# Side-chain edits in a minibinder against an Alicyclobacillus DUF6431 protein

A surface that mixes aromatic rings, charged side chains and exposed backbone poses a chemical problem: a binder must cover the nonpolar groups while leaving the polar ones either solvated or paired. The DUF6431 domain-containing protein from Alicyclobacillus presented such a surface to a helical minibinder of 91 residues.

Target sequence: MSQSYTIFFPDVESYLQFCGDPGLDRLRPPRCGHCGHPVLHGHRSYKRNVWAKERSWRIPVFRFRCANPECKRTCSVLPSFVGRYERFVWDVQEQVCTNVDTQHSMEEAGRAVPAPVGPISTRTVWRWFRRWRAYMEELETSSGDT

Starting binder sequence: MSEEFERLVREVRKRYARLVKARRNSKNKEEYREEFEEVIDFLEDYYRNGKLDPEVREELGEAIEFLKRNRSLAALIQLFRVLREYERRRR

Structure prediction before any mutation:
Amino acid sequence: MSQSYTIFFPDVESYLQFCGDPGLDRLRPPRCGHCGHPVLHGHRSYKRNVWAKERSWRIPVFRFRCANPECKRTCSVLPSFVGRYERFVWDVQEQVCTNVDTQHSMEEAGRAVPAPVGPISTRTVWRWFRRWRAYMEELETSSGDT
Amino acid sequence: MSEEFERLVREVRKRYARLVKARRNSKNKEEYREEFEEVIDFLEDYYRNGKLDPEVREELGEAIEFLKRNRSLAALIQLFRVLREYERRRR
Repeated sequence: MSQSYTIFFPDVESYLQFCGDPGLDRLRPPRCGHCGHPVLHGHRSYKRNVWAKERSWRIPVFRFRCANPECKRTCSVLPSFVGRYERFVWDVQEQVCTNVDTQHSMEEAGRAVPAPVGPISTRTVWRWFRRWRAYMEELETSSGDT
Repeated sequence: MSEEFERLVREVRKRYARLVKARRNSKNKEEYREEFEEVIDFLEDYYRNGKLDPEVREELGEAIEFLKRNRSLAALIQLFRVLREYERRRR
């Protein structure tokens, strides 16, 4: 049982500086996303690799567990520059998707990403493009959850 | 979703396609800037009127200042993902 909570950090450098200075409490969600309980305890962190700009970065991902004994669900707190199951930051994906929109085939858009981040396979570009379009459509329909 | 957030999304949606077009073509950097500044105005309105939890209000304020300096579509999309999650949770 895992959820994620996203916090706005537009780039890796600002996130790493924040993680080095402020304590874990600033990343703690104000309440459990499942049951609404106001207390979450720290629950193991891990490192993951993400591709941004011209290199990979190793970033910490912090997790919390709901203190409600009837719930006990965990959540990860993710910086906004990368998705939960993604290895590439959104800036890279947006650039590739913009290249597809502006006259490039998906194959060409993937090849245009320089090493060591690219080249990006055509299958991956297709997946990013479809998802990117879906995020825009989701914004248009996001009010349906009332 | 709050009424304030729904209005924000509606107004940004009206402008997003124009922002993408203006950035891609690069023929009119001024149009991009002007459209982006209008988006920022709606974000500031949401900031003032959205009845936000203190932590979210602070985070939004910092995000708006970043967007004023950078006018990044990627960062704008990131911010909307954050706000949508928040709005879904607070109902």

All structures and effects described here were predicted computationally, and none was verified by measurement. Each mutant was made from, and compared with, the best design at that point, called the parent.

## Glu59Gln

Glu59, in binder helix 3, was changed to its neutral amide. Its original contacts were unknown because the starting design could not be placed reliably on the target. Given Glu59Gln, the binder was predicted to bind better, and the edit was kept. Gln59 lay against target Ile7 and hydrogen-bonded to the backbone of target Phe8. An amide can donate as well as accept hydrogen bonds, which may have suited this exposed backbone.

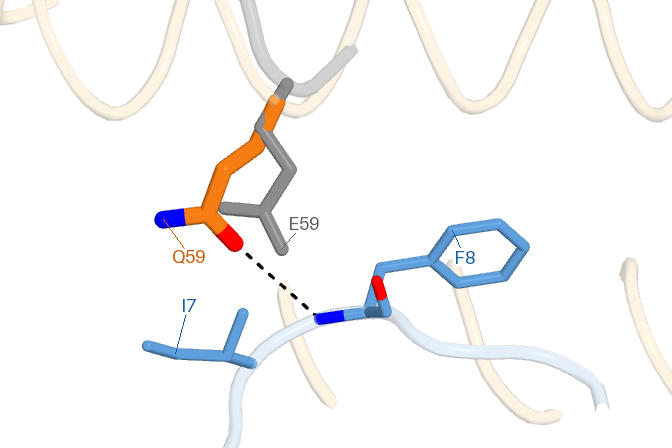
Glu59Gln is shown with target Ile7 and Phe8, with the old side chain in gray, the new one in orange and target residues in blue. Throughout, dashed lines are the polar contacts of just the one model drawn; a bond that most other predictions lack is treated as absent in the text.

## Lys21Glu

This edit reversed the charge of Lys21, a helix 1 residue with no persistent target contact. Lys21Glu probably impaired binding, according to the prediction, and was discarded. The mutant had no reliable placement, a result that direct contacts did not explain.

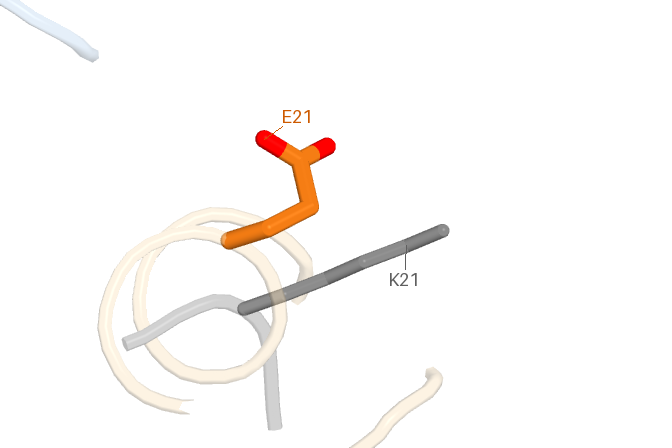
Lys21Glu is shown with no target residue near enough to draw.

## Arg91Gln

Arg91, the binder's last residue, had no regular partner on the target. With Arg91Gln, the target was expected to be held more weakly, so the parent stayed. Gln91 was equally unengaged. Elsewhere, binder Ile77 left target Trp132, and binder Arg81 exchanged its contact with target Trp90 for a salt bridge to target Glu138. Uncovering these tryptophans may have cost more than the ion pair returned.

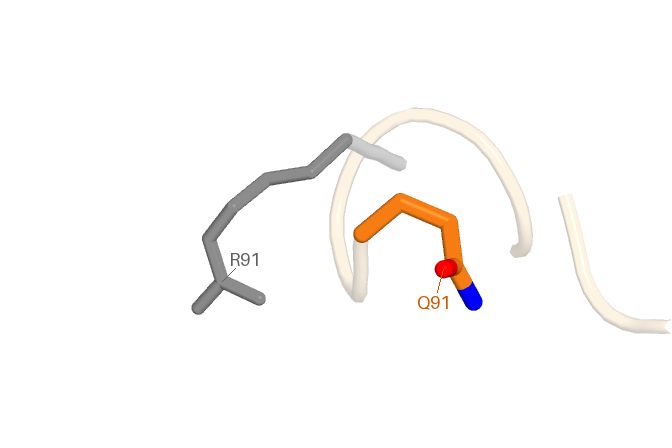
Arg91Gln is shown with no target residue in drawing range.

## Gln78Met

Gln78 in helix 4 touched target Phe8, Pro10, Ser80, Phe81 and Trp90, hydrogen-bonding to Ser80 and to the backbone of Pro10 and Phe81. Incorporating Gln78Met reduced predicted affinity, and the edit was dropped. No well-defined complex remained. Methionine is similar in length but cannot donate side-chain hydrogen bonds, on which this parent may have depended.

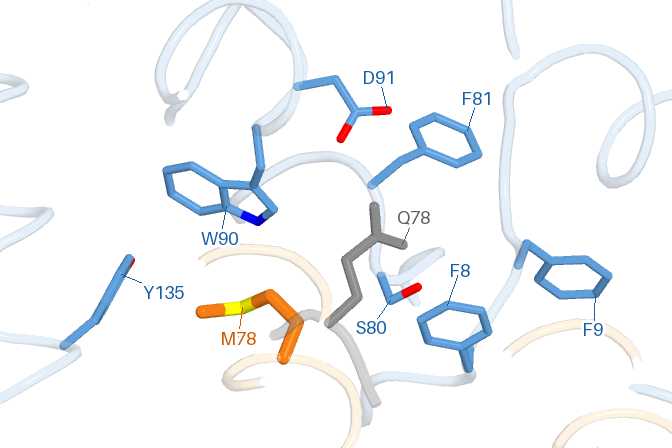
Gln78Met is shown among target Phe8, Phe9, Ser80, Phe81 and Trp90.

## Ala74Lys

Ala74, early in helix 4, sat against target Asp91 and Glu94. Given Ala74Lys, the binder was predicted to bind worse, and alanine was retained. Lys74 formed a salt bridge with Asp91, but the binder shifted, separating its Ile77 from target Trp132 and its Gln78 from target Trp90. Despite new helix 1 contacts, a close fit seemed to matter more here than complementary charge.

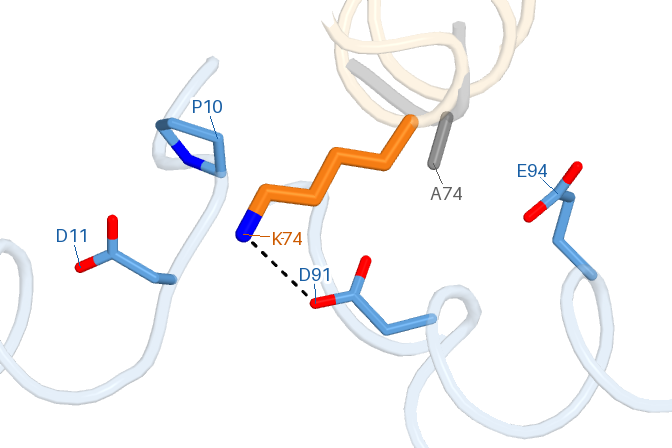
Ala74Lys is shown with target Pro10, Asp11, Asp91 and Glu94.

## Phe66His

Phe66 in helix 3 rested on target Pro10. Phe66His probably improved binding in the modelled complex, and this mutant became the parent. His66 reached both Phe8 and Pro10 of the target. The binder shifted, bringing its Glu62 onto Phe8 and letting its Tyr16 hydrogen-bond to the backbone of target Trp132, while some helix 4 contacts lapsed. The smaller, more polar ring may have allowed better overall seating.

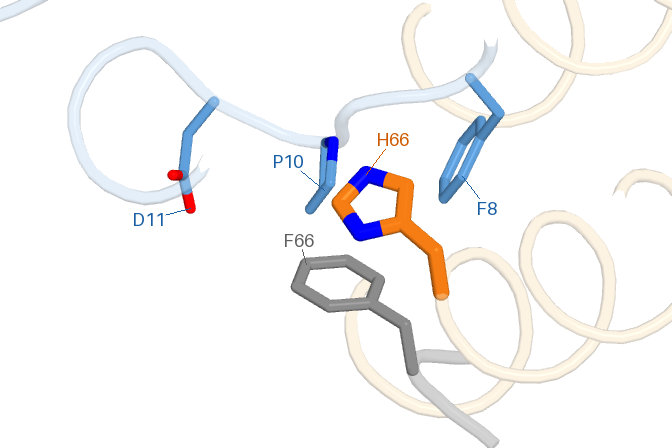
Phe66His is shown with target Phe8, Pro10 and Asp11.

## Val82Ala

Val82 in helix 4 made a nonpolar contact with target Phe8. With Val82Ala, the target was expected to be held far more weakly, and valine stayed. The mutant could not be positioned with confidence. Removing two methyl groups plausibly left a gap beside the aromatic ring.

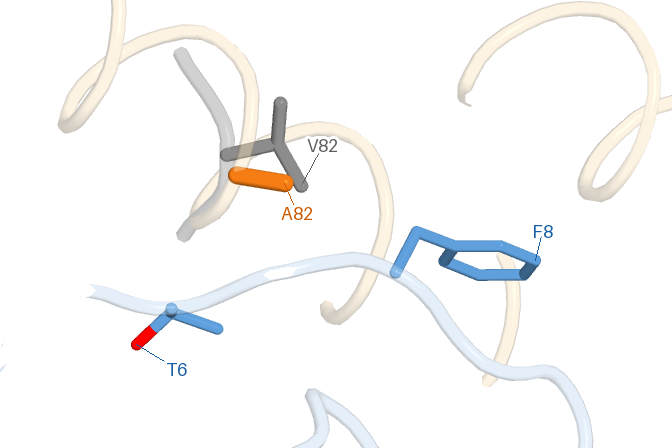
Val82Ala is shown with target Thr6 and Phe8.

## Gln78Glu

In this parent, Gln78 touched target Phe8, Ser80 and Phe81 and hydrogen-bonded to Ser80 and the Pro10 backbone. Incorporating Gln78Glu greatly reduced predicted affinity, and the edit was set aside. No dependable binding arrangement emerged. Glutamate keeps the shape but replaces a hydrogen-bond donor with a charge that is costly to bury, a penalty this parent apparently could not absorb.

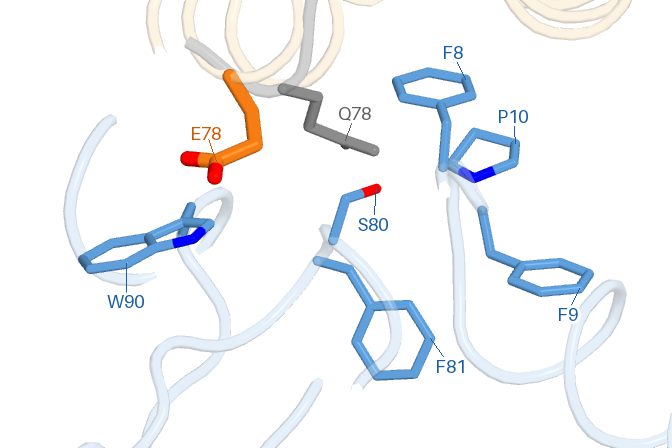
Gln78Glu is shown among target Phe8, Pro10, Ser80, Phe81 and Trp90.

## Glu85Asp + Arg89Phe

Near the end of helix 4, Glu85 lay against target Tyr5, while Arg89 only grazed target Tyr5 and Pro30. Given Glu85Asp + Arg89Phe, the binder was predicted to bind far better, and both edits were carried forward.

Asp85 kept the Tyr5 contact and hydrogen-bonded to both the backbone and side chain of target Thr6. Phe89 settled among target Gln3, Tyr5, Pro29, Pro30, Gly33 and Cys75. The shorter acid probably matched the distance to the target strand, while the phenyl ring suited a largely nonpolar patch. Neither edit was tested alone, so their contributions could not be separated.

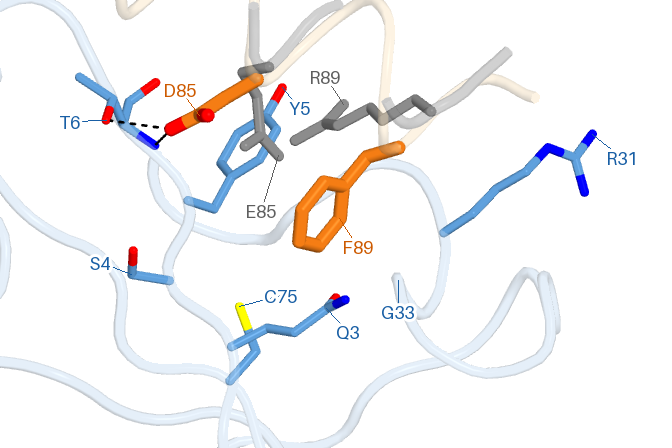
Glu85Asp + Arg89Phe is shown with target Gln3, Tyr5, Thr6, Gly33 and Cys75.

## Ser72Met

Ser72, in the loop before helix 4, brushed target Glu94. Ser72Met probably impaired binding, as computed, and was not kept. Met72 contacted target Trp132 and hydrogen-bonded through its backbone to Glu94, but the binder took up a different orientation. Accommodating the larger side chain may have disturbed the wider interface.

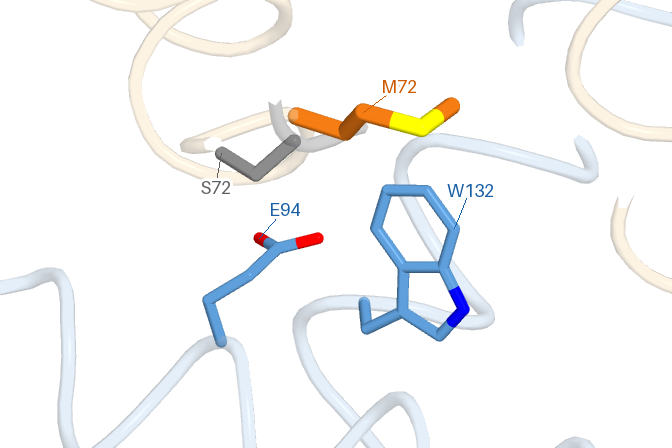
Ser72Met is shown with target Glu94 and Trp132, with the old binder superimposed on the new pose.

## Gln78Glu in the Asp85 and Phe89 background

Binder Gln78 still hydrogen-bonded to target Ser80 and the Pro10 backbone, and also touched target Phe81. With Gln78Glu, the target was expected to be held about equally tightly, leaving the parent unchanged. Glu78 lacked those hydrogen bonds and approached the like charge of target Asp91, yet lay against target Ser80, Phe81 and Trp90. The remodelled end of helix 4 may have compensated for an edit that the earlier parent could not tolerate.

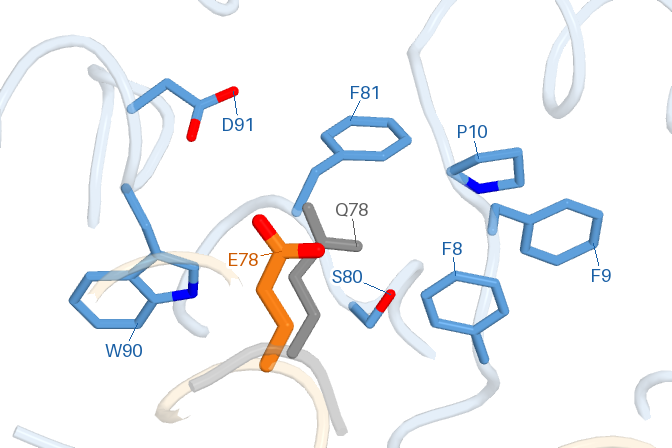
Gln78Glu is shown among target Pro10, Ser80, Phe81, Trp90 and Asp91.

## Arg23Lys + Ser72Met

Arg23 in helix 1 formed salt bridges with target Glu94 and Asp101, and loop residue Ser72 lightly touched Glu94. Incorporating Arg23Lys + Ser72Met sharply reduced predicted affinity, and the pair was rejected. Lys23 kept the Glu94 bridge and hydrogen-bonded to target Thr98, while Met72 again met target Trp132 in a reoriented complex. Ser72Met had been unfavorable alone and probably contributed, although the contacts did not explain the larger loss.

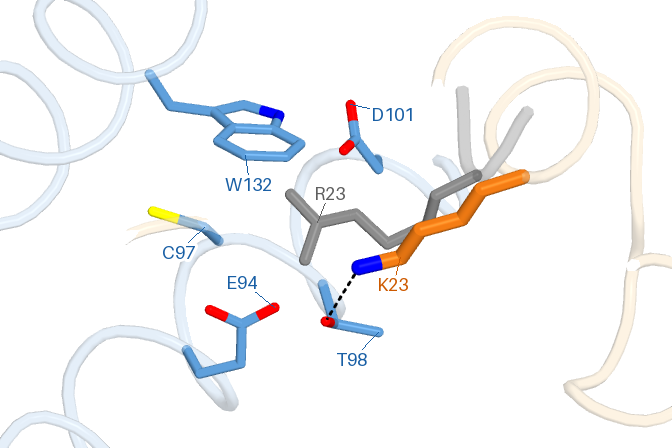
Arg23Lys is shown with target Glu94, Cys97, Thr98, Asp101 and Trp132.

## Tyr86Phe

Tyr86 in helix 4 made only glancing contact with target Tyr5 and Pro30. Given Tyr86Phe, the binder was predicted to bind much as before, and tyrosine stayed. Phe86 rested on Pro30 while binder Phe89 lost that contact, suggesting that one ring had simply stood in for the other.

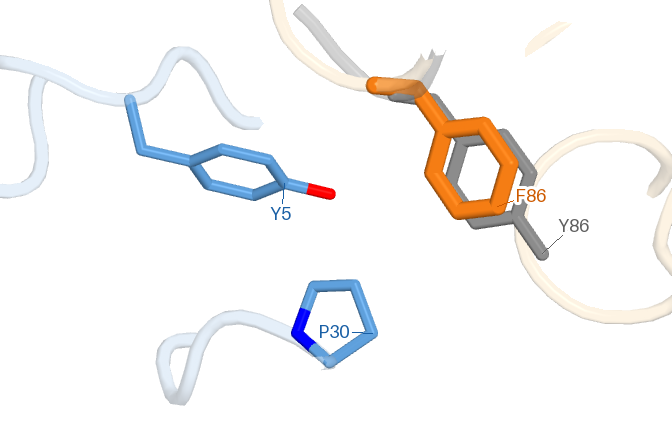
Tyr86Phe is shown with target Tyr5 and Pro30.

## Ala17Gly + Arg23Lys

In helix 1, Ala17 grazed target Glu140, and Arg23 paired with target Glu94 and Asp101. Ala17Gly + Arg23Lys made little difference to predicted binding, and neither edit was kept. Gly17 had no lasting contact, while Lys23 bridged to Glu94 and hydrogen-bonded to target Thr98. The lost methyl group seemed peripheral, and lysine preserved the positive charge.

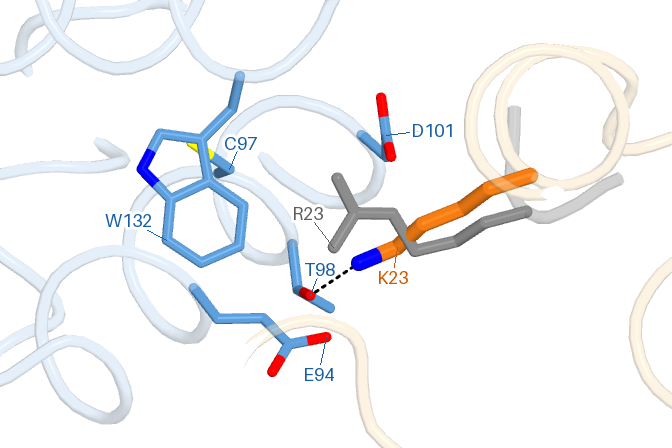
Arg23Lys is shown beside target Glu94, Thr98 and Asp101.

## Glu62Ser + Ser72Met

Glu62 in helix 3 lay on target Phe8 and formed a salt bridge with target Arg26, while Ser72 skimmed target Glu94. With Glu62Ser + Ser72Met, the target was expected to be held far more weakly, and the parent was retained. Ser62 still touched Phe8 but lost the bridge, and the Met72 backbone hydrogen-bonded to Glu94 in an altered binding orientation. The missing ion pair may have compounded the effect of Met72, although Glu62Ser was not tested alone.

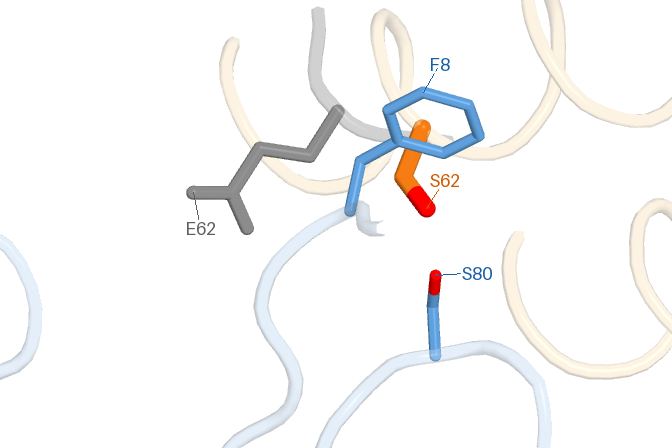
Glu62Ser is shown with target Phe8 and Ser80, with the old binder superimposed on the new pose.

## Lys21Glu in the His66, Asp85 and Phe89 background

Binder Lys21 still had no consistent target partner. Incorporating Lys21Glu left predicted affinity about the same, and lysine stayed. Glu21 found no steady partner either. The contrast with its earlier outcome suggested that this parent was less sensitive to changes outside the interface.

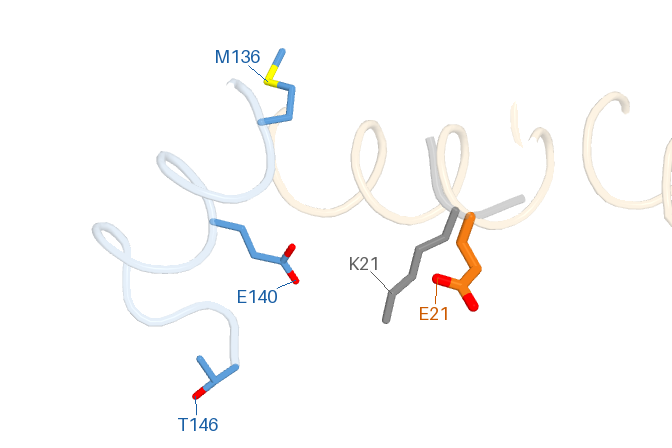
Lys21Glu is shown with target Met136, Glu140 and Thr146.

## Arg23Lys

Binder Arg23, which bridged target Glu94 and Asp101, was next edited alone. Given Arg23Lys, the binder was predicted to bind about as well, and the parent stood. Lys23 retained the Glu94 bridge and exchanged Asp101 for a hydrogen bond to target Thr98. Either cation therefore appeared adequate beside this acidic helix.

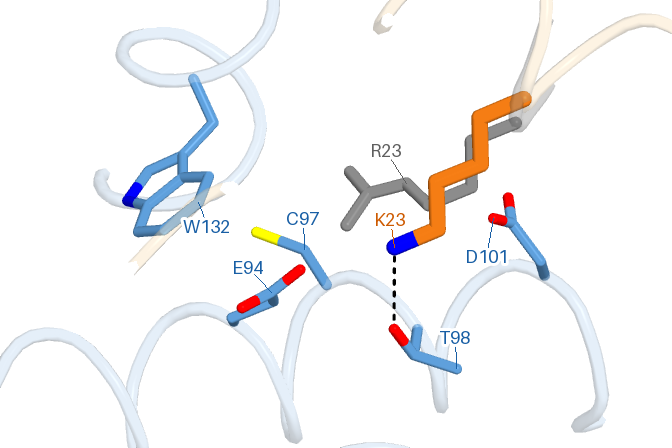
Arg23Lys is shown near target Glu94, Cys97, Thr98 and Asp101.

## Ala63Gly

The methyl group of Ala63 in helix 3 touched target Phe8. Ala63Gly made no appreciable difference to computed binding and was not adopted. Gly63 scarcely reached the ring, but new contacts elsewhere, including binder Phe80 with target Leu139 and binder Val82 with target Thr6, may have offset the loss.

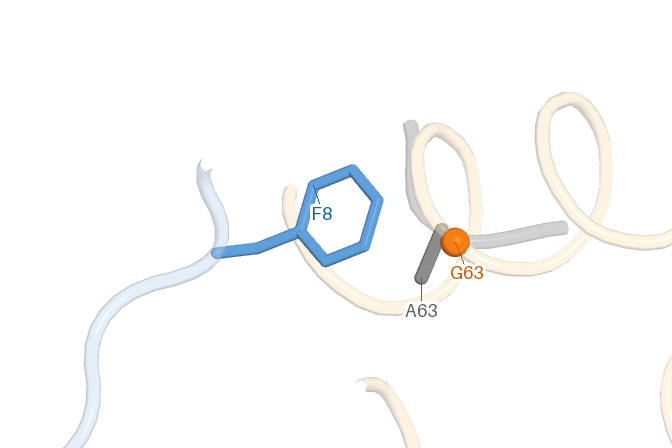
Ala63Gly is shown with target Phe8.

## Arg23Val

Binder Arg23, the partner of target Glu94 and Asp101, was replaced by a short, branched, nonpolar residue. With Arg23Val, the target was expected to be held more weakly, and arginine was retained. Val23 made no sustained target contact, and binder Phe89 lost touch with target Gln3. Since lysine had been tolerated, the loss of a long, positively charged side chain was the likely cause.

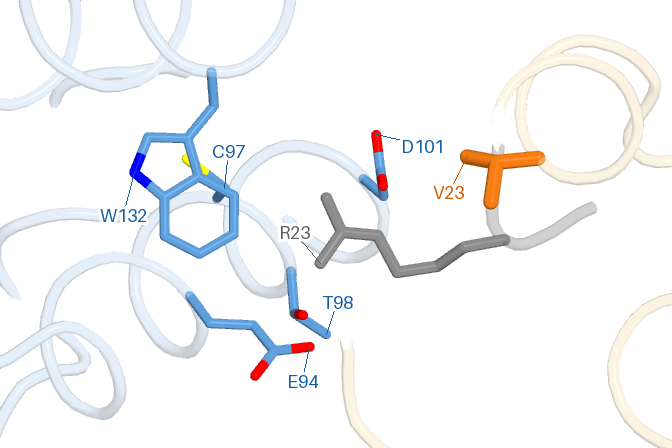
Arg23Val is shown with target Glu94, Cys97, Thr98, Asp101 and Trp132.

## Glu59Gln + Phe66His + Glu85Asp + Arg89Phe

The best design overall carried these four edits. It was predicted to bind far better than the starting design, with a confidently modelled interface.

Final binder sequence: MSEEFERLVREVRKRYARLVKARRNSKNKEEYREEFEEVIDFLEDYYRNGKLDPEVREQLGEAIEHLKRNRSLAALIQLFRVLRDYERFRR

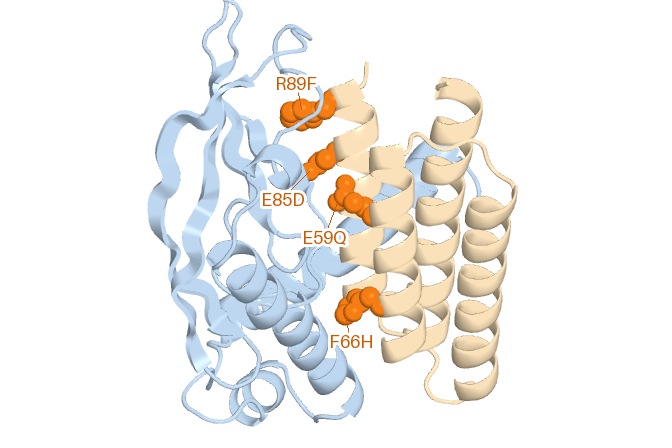
The whole final complex is shown with the target in pale blue, the binder in pale orange and the side chains that differ from the start as orange spheres.

The predictions favored a binder whose helix 4 covered the target's aromatic residues while pairing with nearby polar groups. Binder Ile77 lay on target Trp90 and Trp132, Val82 supplied nonpolar bulk against target Phe8, and a small Ala74 fitted beside target Asp91 and Glu94. The amide of binder Gln78 engaged target Ser80 and the Pro10 backbone. A short acid at 85 for target Thr6 and an aromatic ring at 89 for the patch around target Tyr5 and Pro30 were favored as a pair.

In helix 3, the predictions preferred an amide at 59 against the target backbone and histidine over phenylalanine at 66. In helix 1, position 23 called for arginine or lysine opposite target Glu94.

The predictions disfavored methionine at binder positions 72 and 78, lysine at 74, alanine at 82, valine at 23 and, less explicably, glutamine at 91. Glutamate at 21 or 78 was tolerated only in the later parent and brought no predicted gain.